Target, an excinuclease ATPase subunit from Alteromonadales (possibly a single domain of it): MAVLIFMGVCAFPVSAKDDVRSYLVDDILKTEQAKQILGDEISFYFGTQKHPKIVKTLSFIKTNKKTNAFNKTDLKACQWVFLSAMKQLKQMAINKGGNAVVNIKSNYKNNLTSSNSEFRCGAGVFIAGVALTGDVVKLK

Starting design, a 63-residue minibinder: QMIAEIERQLRELPQAGPEGRRIYDEILAPVERLDPPRYRGMTRAERVRAVLRDEADAFDFDQ

Predicted starting complex, target first:
Amino acid sequence: MAVLIFMGVCAFPVSAKDDVRSYLVDDILKTEQAKQILGDEISFYFGTQKHPKIVKTLSFIKTNKKTNAFNKTDLKACQWVFLSAMKQLKQMAINKGGNAVVNIKSNYKNNLTSSNSEFRCGAGVFIAGVALTGDVVKLK
Amino acid sequence: QMIAEIERQLRELPQAGPEGRRIYDEILAPVERLDPPRYRGMTRAERVRAVLRDEADAFDFDQ
Repeated sequence: MAVLIFMGVCAFPVSAKDDVRSYLVDDILKTEQAKQILGDEISFYFGTQKHPKIVKTLSFIKTNKKTNAFNKTDLKACQWVFLSAMKQLKQMAINKGGNAVVNIKSNYKNNLTSSNSEFRCGAGVFIAGVALTGDVVKLK
Repeated sequence: QMIAEIERQLRELPQAGPEGRRIYDEILAPVERLDPPRYRGMTRAERVRAVLRDEADAFDFDQ
């Protein structure tokens, strides 16, 4: 019993750099750059954030984006790749005929986590990545 | 396109004078400290390329 628990906790070798951290969505989404890129055609709601009544549920969607993190801080790379993932959620929502994406969650390496204020990002030496899920809907 | 950009940066940064070389060495320090079995016997250049490929593969969820 104790040997199996100890092996499960202590037996993971260090391989490549892959610091998975949480970052605030508002630190990038409230910037003028993000507002210009995302526009206002699609509304976004993270986790259990309150939103208007759902008139129609259209599709569950997923996105997985990566970016060049070389010679960048983890924060800068993660903010950029998150914005890229949000842009893809917008495009998919438009294509599905929705006006919003609700229940947005992080799905980094298929580990689904919900937060109203944060996203998960993994940053290596060269590449950073963000994965998101959400529900495309029509809101009232 | 992203991999090619990173490979170009890896070639150019150490050529940008002493400050460029120092930044290059700082970026690669984590790579050189890695010692998983799959990197044993690799040169520094081979290890850097393997780490880059491993990171690129780690973000490909569509397999």

The site on the target combines strand residues, including N64, K66, N68 and I127, with loops carrying A16, F70, Y108, K109 and G124 to F126. The binder's three helices gather around target F70 and F126, and its tail lies near target N64 and K109. Every structure and outcome described here is computed, not measured. Each step edits the binder and is compared with the baseline, the best design up to that point.

## Step 1: L28M

L28M lowers predicted affinity. Binder L28, in helix 2, only grazes target F126, and the more flexible methionine makes no steady contact with the target. So small a change in contact does little to explain the loss. The starting design remains the baseline.

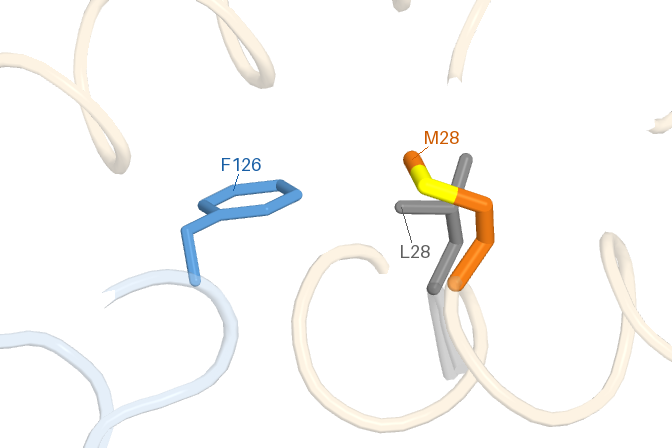
L28M beside target F126, with the old side chain in gray, the new one in orange and target residues in blue. Dashes in these pictures mark polar contacts in a single prediction; a bond that most other predictions lack is treated as absent in the text.

## Step 2: I6F and L13M

Together, I6F and L13M are predicted to be severely damaging. Both lie in helix 1, where I6 packs against target N68 and F126, and L13 against target F70. The variant cannot be placed reliably on the target. An aromatic ring may crowd position 6, but the two effects cannot be separated, and both edits are dropped.

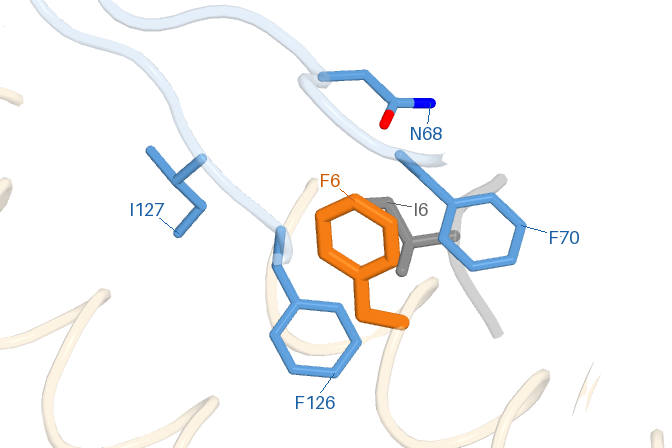
I6F with target N68, F70, F126 and I127.

## Step 3: P36V and E55K

With P36V and E55K, predicted binding is sharply reduced, and the pair is discarded. Binder P36, in a loop, merely brushes target S15. Binder E55, in helix 3, hydrogen-bonds to the backbone of target V125, F126 and I127. No dependable complex emerges. E55K is the likelier cause, since a carboxylate can accept bonds from backbone NH groups and a lysine side chain cannot.

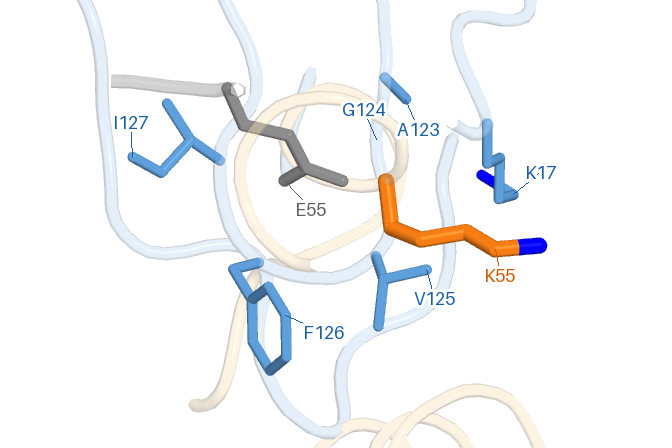
E55K laid onto the earlier design's pose, near target K17 and A123 to I127.

## Step 4: I6L and L34M

The variant carrying I6L and L34M is inferior by the score. Binder L6 keeps isoleucine's contacts with target N68 and F126 and also reaches F70 and I127. Binder M34, in a loop, rests on target A16 as leucine does. The contacts do not account for the decline, and touching more residues need not mean a better fit. Neither edit is kept.

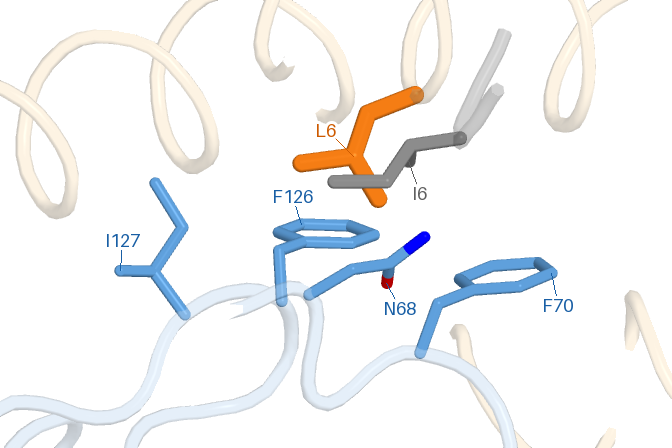
I6L with target N68, F70, F126 and I127.

## Step 5: I6M and I23T

Predicted affinity is far lower with I6M and I23T, so the baseline stands. Methionine replaces the branched side chain that meets target N68 and F126, while threonine puts a polar group in helix 2, where I23 hardly reaches target N71. The binding mode becomes uncertain. Either a poorer fit at position 6 or weaker packing within the binder could be responsible.

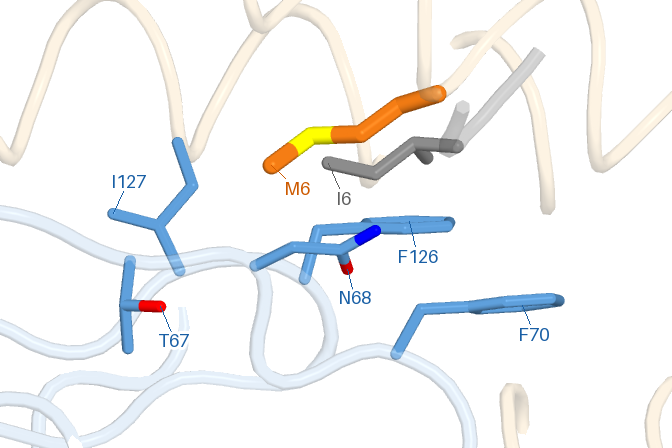
I6M with target T67, N68, F70, F126 and I127.

## Step 6: E55Y and F61Y

E55Y with F61Y is predicted to be highly damaging, and the pair is rejected. In the baseline, binder E55 bonds to the target backbone, and F61, in the tail, lies against target N64, K109 and A131. The variant has no trustworthy pose. Losing the carboxylate at position 55 is a plausible cause, and it would mask any effect of the added hydroxyl at 61.

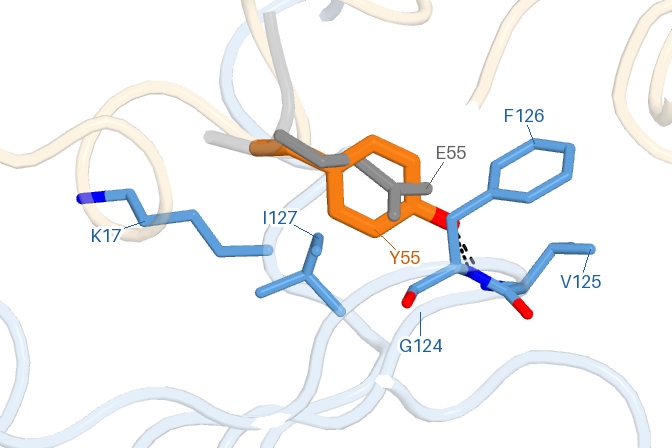
E55Y with target K17 and G124 to I127.

## Step 7: L10Y and E55I

L10Y and E55I give a design that is far inferior by the score and is set aside. Binder L10, in helix 1, sits against target F70 and F126, where tyrosine may be too bulky. Isoleucine at 55 offers no side-chain hydrogen bonds to the target backbone. With no convincing complex to inspect, either edit could be at fault.

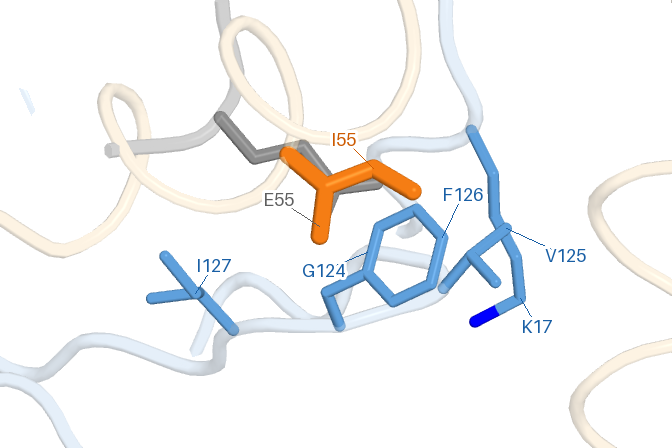
E55I laid onto the earlier design's pose, near target K17 and G124 to I127.

## Step 8: Q9E and L52I

Q9E and L52I improve predicted binding. In helix 1, E9 keeps glutamine's hydrogen bond to target N68 and its contact with F70. In helix 3, I52 meets target F126 as leucine does. Elsewhere, binder E5, P30 and L34 gain packing against target N68, A16 and V14, respectively. The new negative charge may suit this lysine-rich surface, or the binder may seat better, but neither edit can be credited alone. Both enter the baseline.

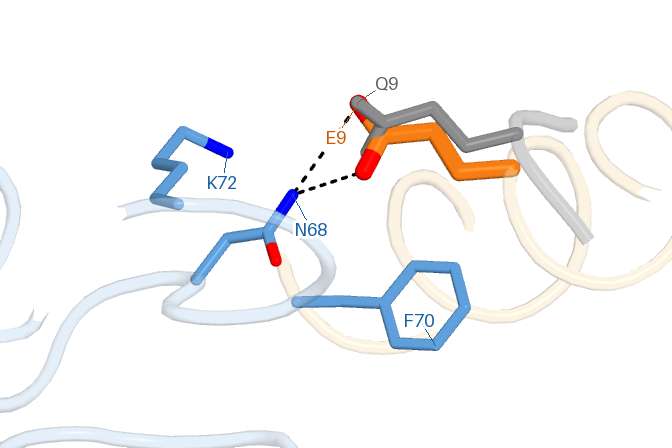
Q9E with target N68, F70 and K72.

## Step 9: P36F and F61L

The combination of P36F and F61L is predicted to be tolerated, with no real gain. Binder F36 adds target P13 to proline's contact with V14. Binder F61 now lies on target N64 and N110, whereas L61 packs on N64, Y108, K109 and G129 to A131, and forms backbone-to-backbone hydrogen bonds with K109 and N110. Binder L34, however, loses target V14 and S15, so gains and losses may cancel. The baseline is retained.

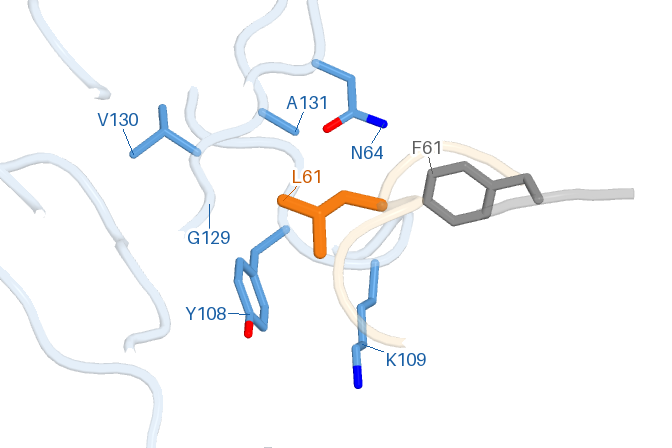
F61L, with the old binder laid onto the new pose, among target N64, Y108, K109 and G129 to A131.

## Step 10: L28M

Applied to the current baseline, L28M raises predicted affinity and is carried forward. Binder L28 only skims target F70 and F126, while M28 packs against F126, and binder V48 loses its contact with that ring. The same edit is damaging in step 1, before Q9E and L52I are present. Those edits may reshape the pocket around F126 enough for methionine to reach it.

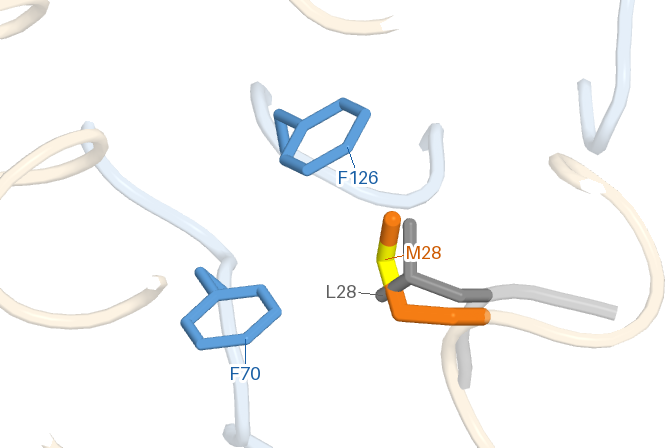
L28M with target F70 and F126.

## Step 11: R38I and E55K

Predicted binding is greatly reduced by R38I and E55K, and neither is adopted. Binder R38, in a loop, has no lasting contact with the target, whereas E55 still bonds to the backbone of target V125 to I127. The complex is no longer predicted with confidence. E55K is common to this step and step 3, which strengthens the case against it.

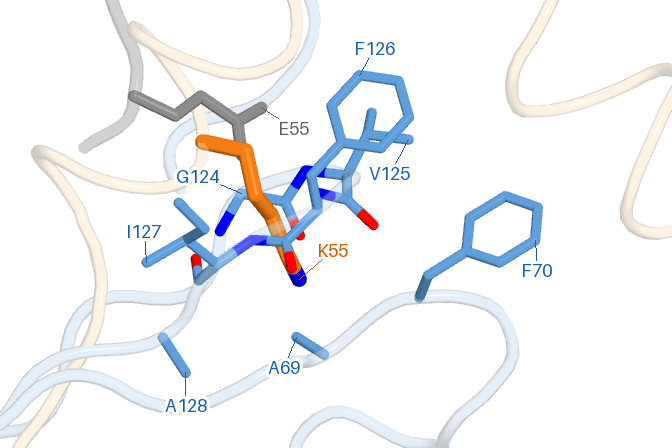
E55K laid onto the earlier design's pose, near target A69, F70 and G124 to A128.

## Step 12: I6V and E9Y

I6V and E9Y make the design markedly inferior by the score, and both are discarded. Valine shortens the side chain that packs against target N68, F126 and I127. Tyrosine replaces the acid that bonds to target N68 and rests on F70. No reliable pose remains, perhaps because helix 1 loses packing and a polar anchor at once.

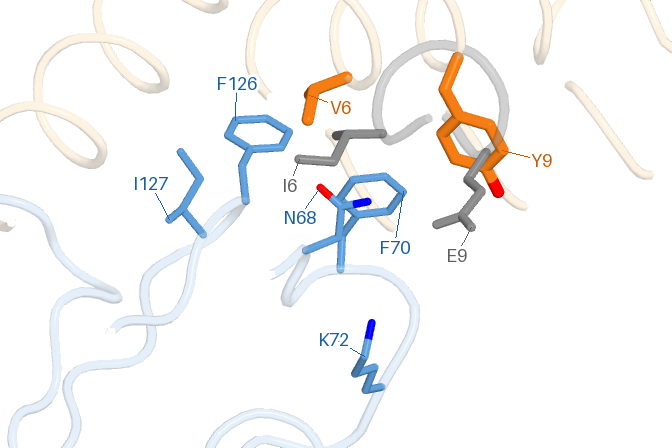
I6V and E9Y with target N68, F70, K72, F126 and I127.

## Step 13: D62V

D62V leaves predicted binding essentially unchanged. Near the end of the binder's tail, aspartate has only a glancing contact with target N64, and valine an equally faint one with target N110. The position appears too peripheral for its charge to matter much here. The baseline keeps D62.

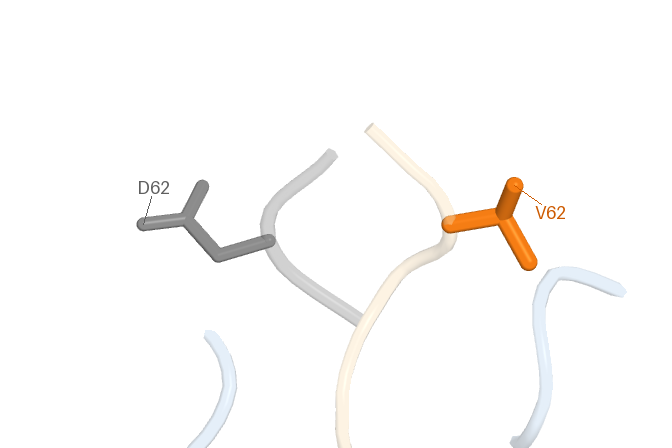
D62V, with the old binder laid onto the new pose and no target residue close enough to be drawn.

## Step 14: R38Q

R38Q is predicted to be tolerated. Arginine has no stable partner on the target, and glutamine just brushes target F12 and V14. Removing a positive charge this far out on the rim seems to matter little, and the edit is not retained.

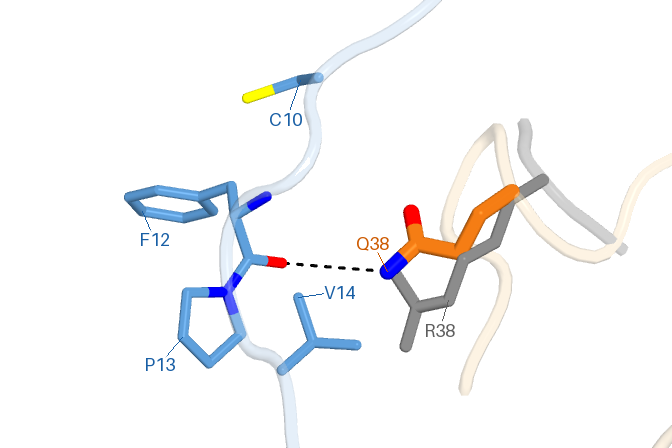
R38Q with target C10, F12, P13 and V14.

## Step 15: F61Q

With F61Q, predicted affinity is about the same. Binder F61 packs against target N64, Y108, K109, N110 and A131, while glutamine scarcely reaches N110. That so much contact can go without penalty suggests that the ring's packing contributes little on balance. The baseline keeps F61.

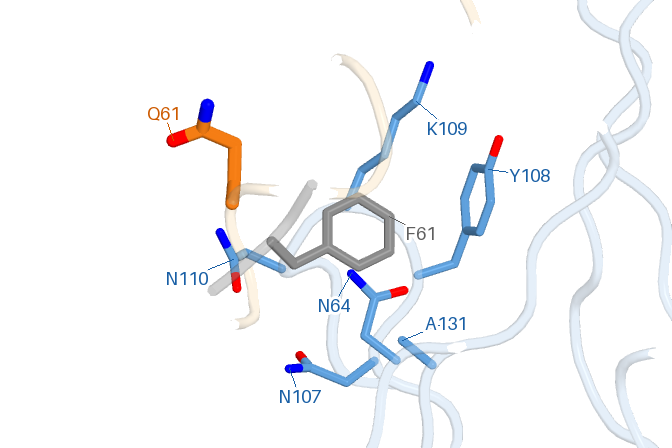
F61Q with target N64, N107 to N110 and A131.

## Step 16: P36L and F61Y

P36L and F61Y together are predicted to be advantageous, and both join the baseline. Binder Y61 preserves phenylalanine's packing and adds hydrogen bonds to the backbone of target N107 and K109. Binder L36 only grazes target P13 and V14, where proline packs on V14, and binder L34 gains contact with P13. The tyrosine hydroxyl is an attractive explanation, although no variant isolates it. This result also points to E55Y as the problem in step 6.

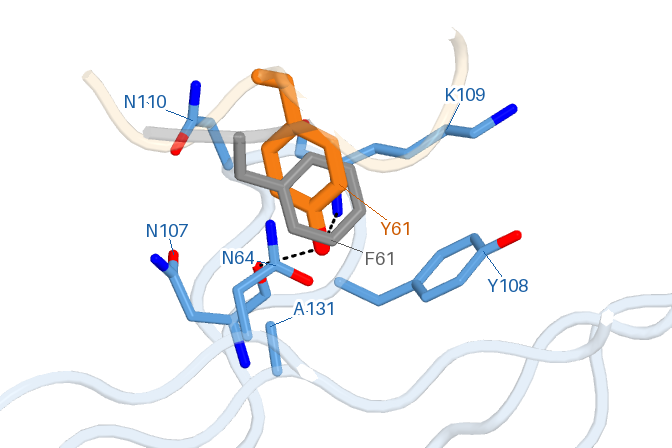
F61Y with target N64, N107 to N110 and A131.

## The final design

The best design carries Q9E, L28M, P36L, L52I and F61Y. It is far superior to the start by the score, and its interface is predicted with confidence.

Final sequence: QMIAEIERELRELPQAGPEGRRIYDEIMAPVERLDLPRYRGMTRAERVRAVIRDEADAFDYDQ

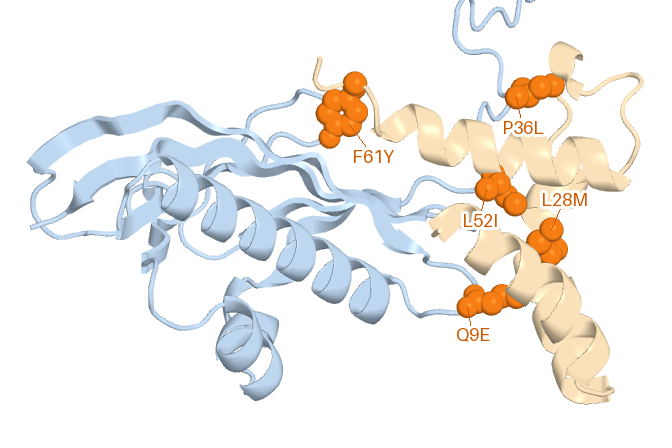
The final complex, with the target in pale blue, the binder in pale orange and the side chains that differ from the start as orange spheres.

## What the target asks of a binder

The predictions favor a hydrophobic cradle for two aromatic rings on the target. Binder I6, L10, M28, V31, V51 and I52 surround target F126, while L10, L13 and I27 cover target F70. Methionine at 28 helps only with E9 and I52 in place. Isoleucine is the safest choice at 6, since every variant that replaces it fares worse, although each also carries a second edit.

The predictions also favor precise polar contacts. Glutamate at binder position 55 bonds to the backbone of target V125 to I127, and all variants with lysine, tyrosine or isoleucine there lose a reliable pose, again always alongside another edit. Binder E5 and E9 hold target N68. Binder A56 and F59, never edited, bond through their backbones to target K66 and N64.

At the rim, the best design uses tyrosine at 61 to combine packing with hydrogen bonds to the target backbone, while binder positions 36, 38 and 62 appear permissive. Binder D60 and D62 form salt bridges with target K66 and K62 in the final model, though the earlier tolerance of D62V argues against relying on the latter. The changes to avoid are removing the carboxylate at 55, reshaping position 6, and adding bulk beside target F70 and F126 on the assumption that more contact means higher predicted affinity.